A glutamine projecting from a helix of the target, a bacterial DUF4440 domain-containing protein, lay cradled by CDR-H2 of the starting antibody Fv. All structures and binding effects described here were computed, and none was measured in an experiment.

Target sequence: MSGAGLPADAALAAGLEVLERALHAPAVRADPERLDALLDEDFSEIGSSGQCYGRDAALQEIPLERAQVLIESEQYAVWLLADGLAQVRYRSRHYLDGQPQGWVLRSSLWRRHGDGWRMLFHQGTPEAR

Starting design: VH: EVQLVESGGGLIQPGGSLRLSCAASGFKFRVYPMSWVRQAPGKGLEWVSVIFISGDTHYADSVKGRFTISRDNSKNTLYLQMSSLRAEDTAVYYCARLYQRAFDYWGQGTMVTVSS VL: DIQMTQSPFTLSASVGDRVTITCRASQSVGSFLNWYQQKPGKAPKLLIYANDILQSGVPSRFSGSESGTDFTLTISSLQPEDFATYYCQQGYTFPWTFGQGTKVEIK

Numbering is sequential along each chain; antibody residues carry VH or VL, and unlabelled residues are the target's. The glutamine, Gln60, met VH Phe52, VH Ile53 and VH Ser54. CDR-H1 covered Pro32 and the acidic Glu33 and Asp36, CDR-H3 hydrogen-bonded to the backbone at Ala30 and Pro63, and CDR-L1 reached Arg66 in a loop.

In step 1, predicted binding after VH R97E, VL D52L and VL I53L fell sharply. VH Arg97 had grazed Glu33, so a glutamate there may have been repelled, while neither VL residue had a steady target contact. The variant could not be placed reliably, leaving the cause uncertain, and the starting design remained the current lead.

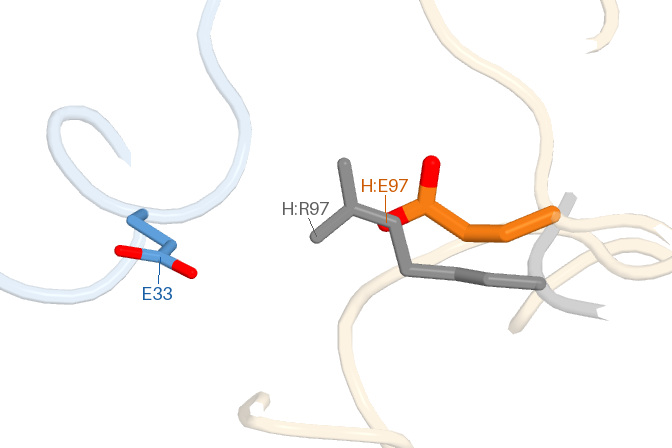
VH R97E is shown near Glu33, with the old side chain gray, the new one orange and the target blue. Here and below, any dashes link polar atoms that lie close in one sampled model; only those that persist from model to model count as bonds in the text.

With VH V31M and VH I53T, step 2 ranked far below the current lead in predicted binding. VH Val31 had rested against Pro32 and Asp36, and VH Ile53 against Asp56, Leu59 and Gln60. No dependable complex emerged, but the longer methionine or the smaller, more polar threonine could have spoiled this packing.

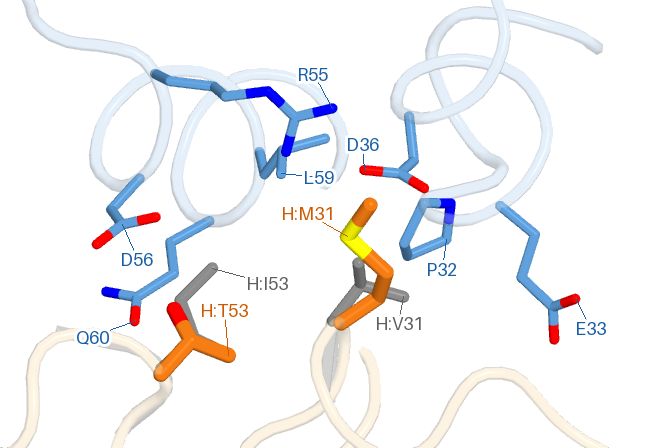
VH I53T and VH V31M are overlaid on the earlier pose, near target Pro32, Asp36, Asp56, Leu59 and Gln60.

What VH F52L and VH Q100R produced in step 3 was tighter predicted binding. VH Leu52 lay against Gln60, as the phenylalanine had. VH Arg100 kept the hydrogen bond to the Pro63 backbone, added one to the Glu65 backbone and lay along Pro63 and Leu64, while VH Arg101 also gained contact with Leu64. Arginine's reach and hydrogen-bond donors probably suited the exposed carbonyls at this helix end, though neither edit was tested alone. Both were carried forward.

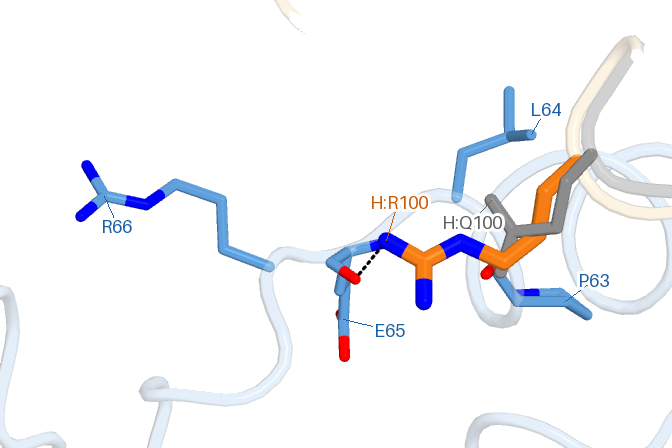
VH Q100R is shown with target Pro63, Leu64, Glu65 and Arg66.

Modelled binding after VH K28S and VH I53K, in step 4, was greatly reduced, and the antibody's position became uncertain. Serine could not reproduce the salt bridge from VH Lys28 to Asp36. The new lysine also put a charge where VH Ile53 had met the hydrophobic Leu59, which may have been costly despite the nearby Asp56.

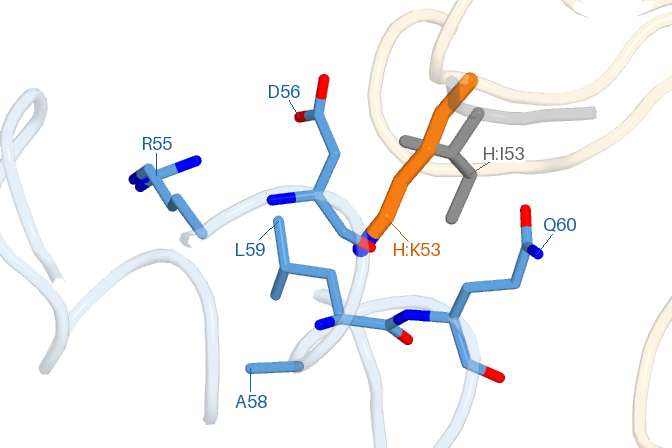
VH I53K is overlaid on the earlier pose, near target Arg55, Asp56, Leu59 and Gln60.

With VH Y32H, VH Y99V and VH R100V, step 5 was predicted to rank well below the current lead. The replaced residues had hydrogen-bonded to Glu33, the Ala30 backbone and the backbone around Pro63, respectively. Valine side chains cannot form such bonds and histidine is shorter than tyrosine, which may explain why no convincing arrangement was found.

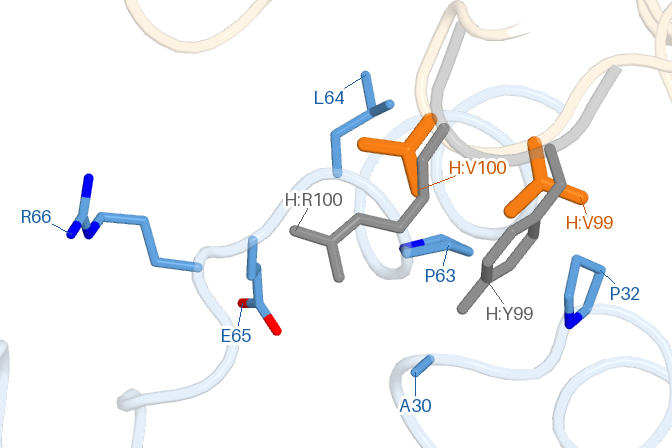
VH R100V and VH Y99V are shown with target Ala30, Pro32 and Pro63 through Arg66.

In step 6, VH K28R, VH R30P and VH I53D produced much weaker predicted binding and no trustworthy structure. VH Lys28 and VH Arg30 had both formed salt bridges with Asp36. Arginine preserved the first charge, but proline removed the second, and the new aspartate may have been repelled by Asp56.

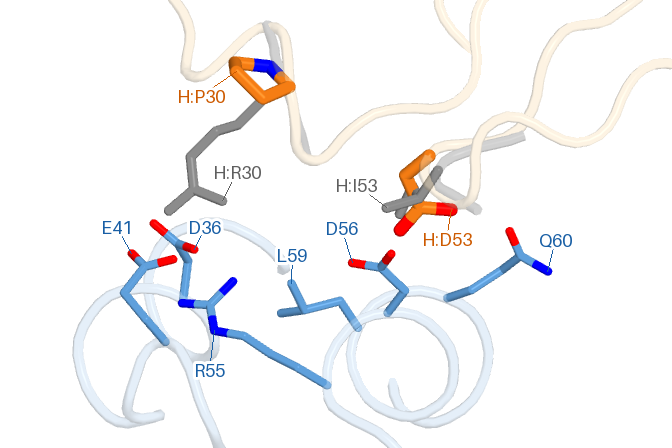
VH I53D and VH R30P are overlaid on the earlier pose, near target Asp36, Arg55, Asp56 and Gln60.

Computed binding after VH S54G, VL S31D and VL F94Y improved in step 7. VL Ser31 had no steady contact in the current lead, whereas VL Asp31 formed a salt bridge with Arg66, a plausible source of the gain. VH Gly54 only brushed Asp56, much as the serine had, and VL position 94 had no lasting target contact before or after. All three edits were kept.

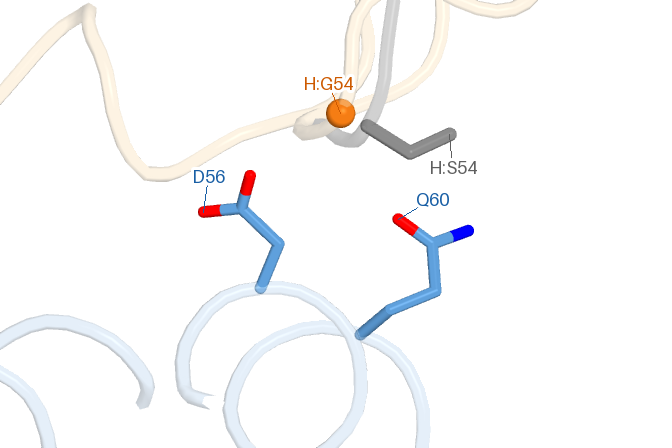
VH S54G is shown with target Asp56 and Gln60.

With the reversions VH L52F, VH G54S and VH R100Q, step 8 fell far below the current lead in expected binding. VH Phe52 still met Gln60, and VH Ser54 gained hydrogen bonds to it. However, VH Gln100 lay against Ala30 instead of Leu64 and Glu65, and VH Tyr99 lost its bond to the Ala30 backbone. The CDR-H3 losses apparently outweighed the new bonds.

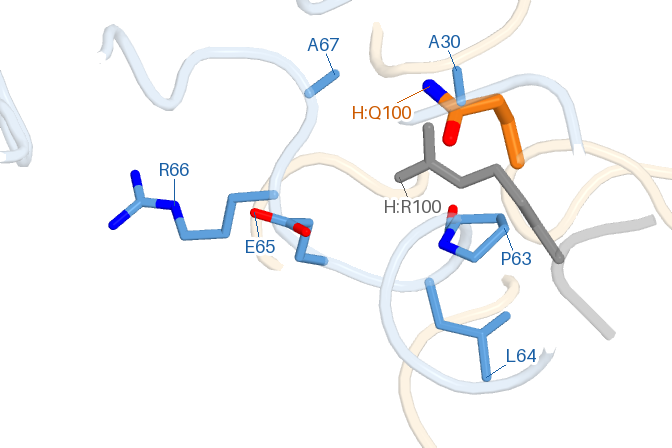
VH R100Q is shown with target Ala30 and Pro63 through Ala67.

What VH K28E, VH G54L and VL F32M produced in step 9 was far weaker modelled binding. Glutamate replaced a lysine beside Glu33 and Asp36, probably turning attraction into repulsion. VH Gly54 and VL Phe32 had only skimmed Asp56 and Leu64, respectively, and without a reliable complex their part remained unclear.

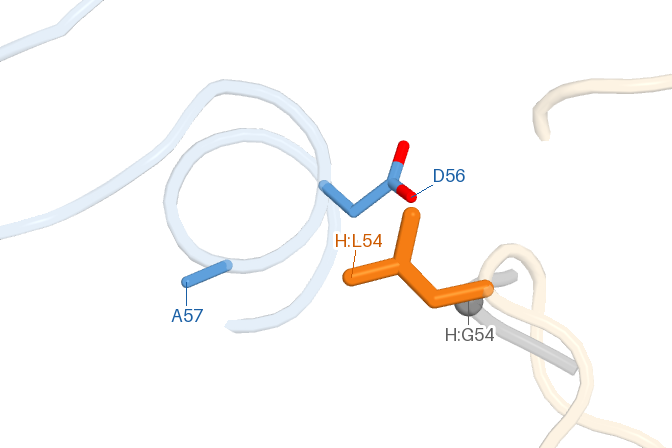
VH G54L is overlaid on the earlier pose, near target Asp56 and Ala57.

In step 10, predicted binding after VH K28I, VH R101N and VL F32W improved. VH Ile28 gave up the salt bridge to Asp36 but kept its packing and backbone hydrogen bond with Glu33. VH Asn101 largely withdrew from Leu64, while VL Trp32 settled against it. The broad indole ring may have covered that leucine better than phenylalanine had, although the edits were not separated. This became the current lead.

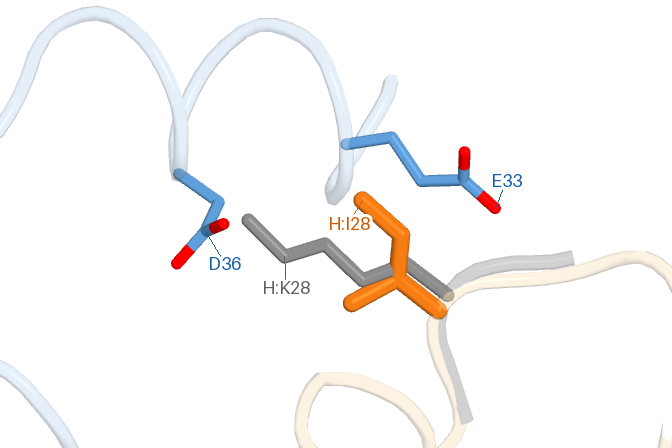
VH K28I is shown with target Glu33 and Asp36.

With VH V31F, VH Y99W and VL D31E, step 11 ranked far beneath the current lead in computed binding and yielded no clear placement. Every edit enlarged a contacting side chain. Phenylalanine may have crowded Pro32, Glu33 and Asp36, tryptophan lacked the hydroxyl that presumably bonded to Ala30, and glutamate may have shifted the pairing with Arg66.

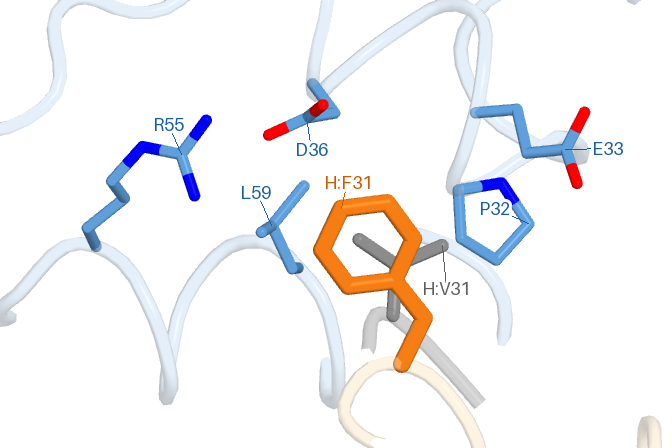
VH V31F is shown with target Pro32, Glu33, Asp36, Arg55 and Leu59.

In step 12, VH I28K, VH R30K and VH G54K produced weaker predicted binding. VH Lys28 regained its salt bridge to Asp36, and VH Lys54 reached Asp56 and Ala57, but VH Lys30 lost the arginine's bridge and scarcely met Asp36. This suggested that where and how a charge paired mattered more than adding positive charge.

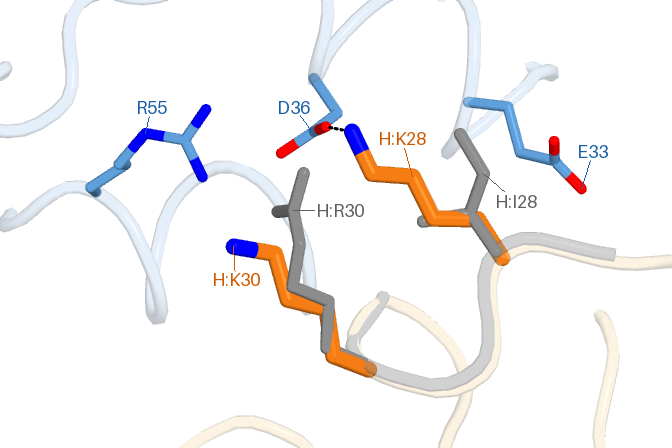
VH I28K and VH R30K are shown with target Glu33, Asp36 and Arg55.

Expected binding after VH R30F, VH L52Q and VH I53L dropped steeply in step 13. Phenylalanine could not form the salt bridge to Asp36, and the other edits altered the polarity and shape of the surface against Gln60. Either change could have contributed, but the complex was too uncertain to tell.

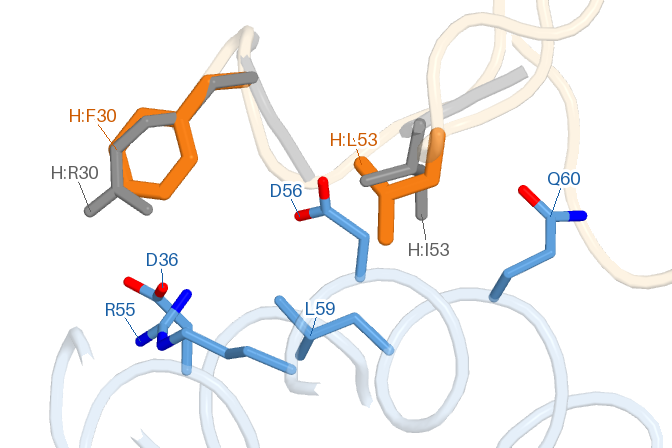
VH R30F and VH I53L are overlaid on the earlier pose, near target Asp36, Asp56, Leu59 and Gln60.

With VH I28Y, VH I53V and VH R100G, step 14 was predicted to rank far below the current lead, with no settled orientation. Glycine removed the side chain that had bonded to the backbone from Pro63 to Glu65, a likely cost. Extra bulk near Glu33 or reduced packing near Leu59 may have added to it.

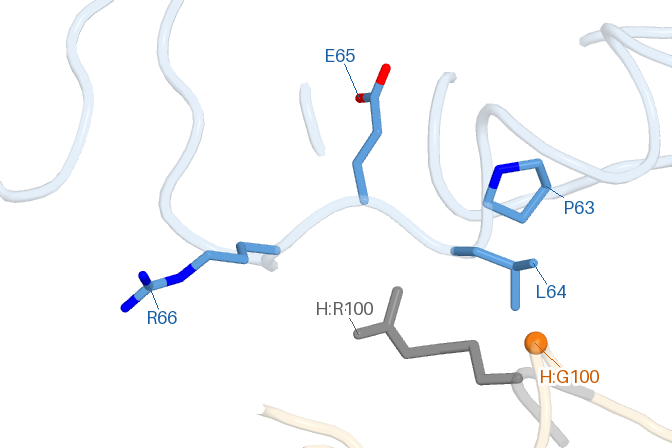
VH R100G is shown with target Pro63, Leu64, Glu65 and Arg66.

What VH V31I and VH Y99F produced in step 15 was weaker modelled binding. VH Ile31 kept valine's partners, Pro32, Glu33 and Asp36. VH Phe99 leaned on Pro32 but, lacking a hydroxyl, lost the bond to Ala30. VH Ile28 also lost its backbone bond to Glu33, perhaps because CDR-H1 shifted.

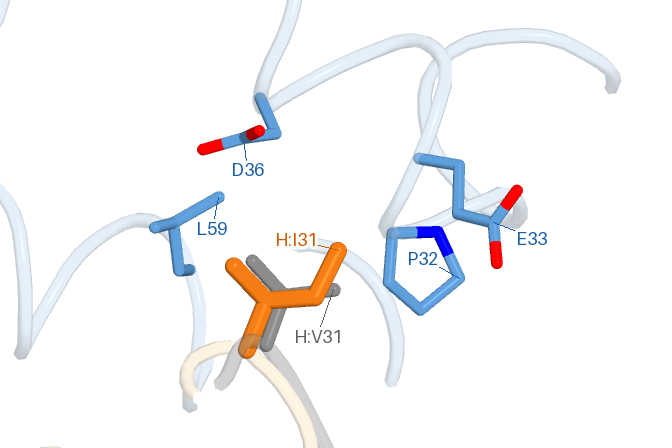
VH V31I is shown with target Pro32, Glu33, Asp36 and Leu59.

The best design came from step 10, with a confidently modelled interface and far better predicted binding than the start. It carried K28I, F52L, S54G, Q100R and R101N in VH, and S31D, F32W and F94Y in VL.

Final design: VH: EVQLVESGGGLIQPGGSLRLSCAASGFIFRVYPMSWVRQAPGKGLEWVSVILIGGDTHYADSVKGRFTISRDNSKNTLYLQMSSLRAEDTAVYYCARLYRNAFDYWGQGTMVTVSS VL: DIQMTQSPFTLSASVGDRVTITCRASQSVGDWLNWYQQKPGKAPKLLIYANDILQSGVPSRFSGSESGTDFTLTISSLQPEDFATYYCQQGYTYPWTFGQGTKVEIK

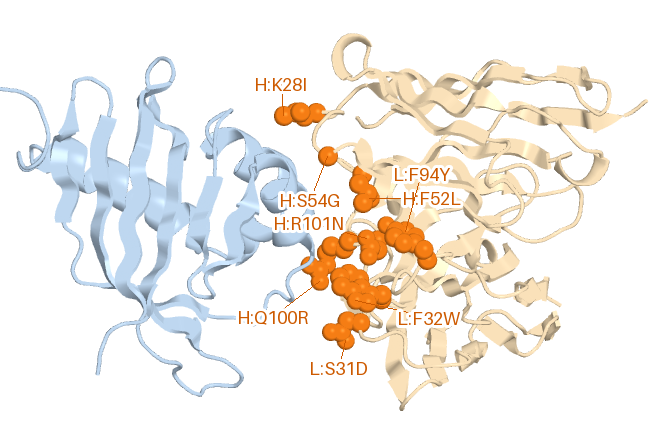
The final complex is shown with the target pale blue, the binder pale orange and side chains that differ from the start as orange spheres.

Because edits came in groups, single-position preferences remained inferences. Around Pro32, Glu33 and Asp36, the predictions favored VH Arg30 for its salt bridge, a compact VH Val31 and a hydrogen-bonding VH Tyr32, while VH Ile28 served without a charge. Along Asp56, Leu59 and Gln60, they favored the aliphatic VH Leu52 and VH Ile53 beside a small VH Gly54. Exposed target backbone suited the donors of VH Tyr99 and VH Arg100, Leu64 suited the aromatic VL Trp32, and Arg66 suited the acidic VL Asp31. The predictions disfavored designs that put acidic side chains near Glu33, Asp36 or Asp56, enlarged VH Val31, or replaced VH Arg30, VH Ile53, VH Tyr99 or VH Arg100, even with similar residues.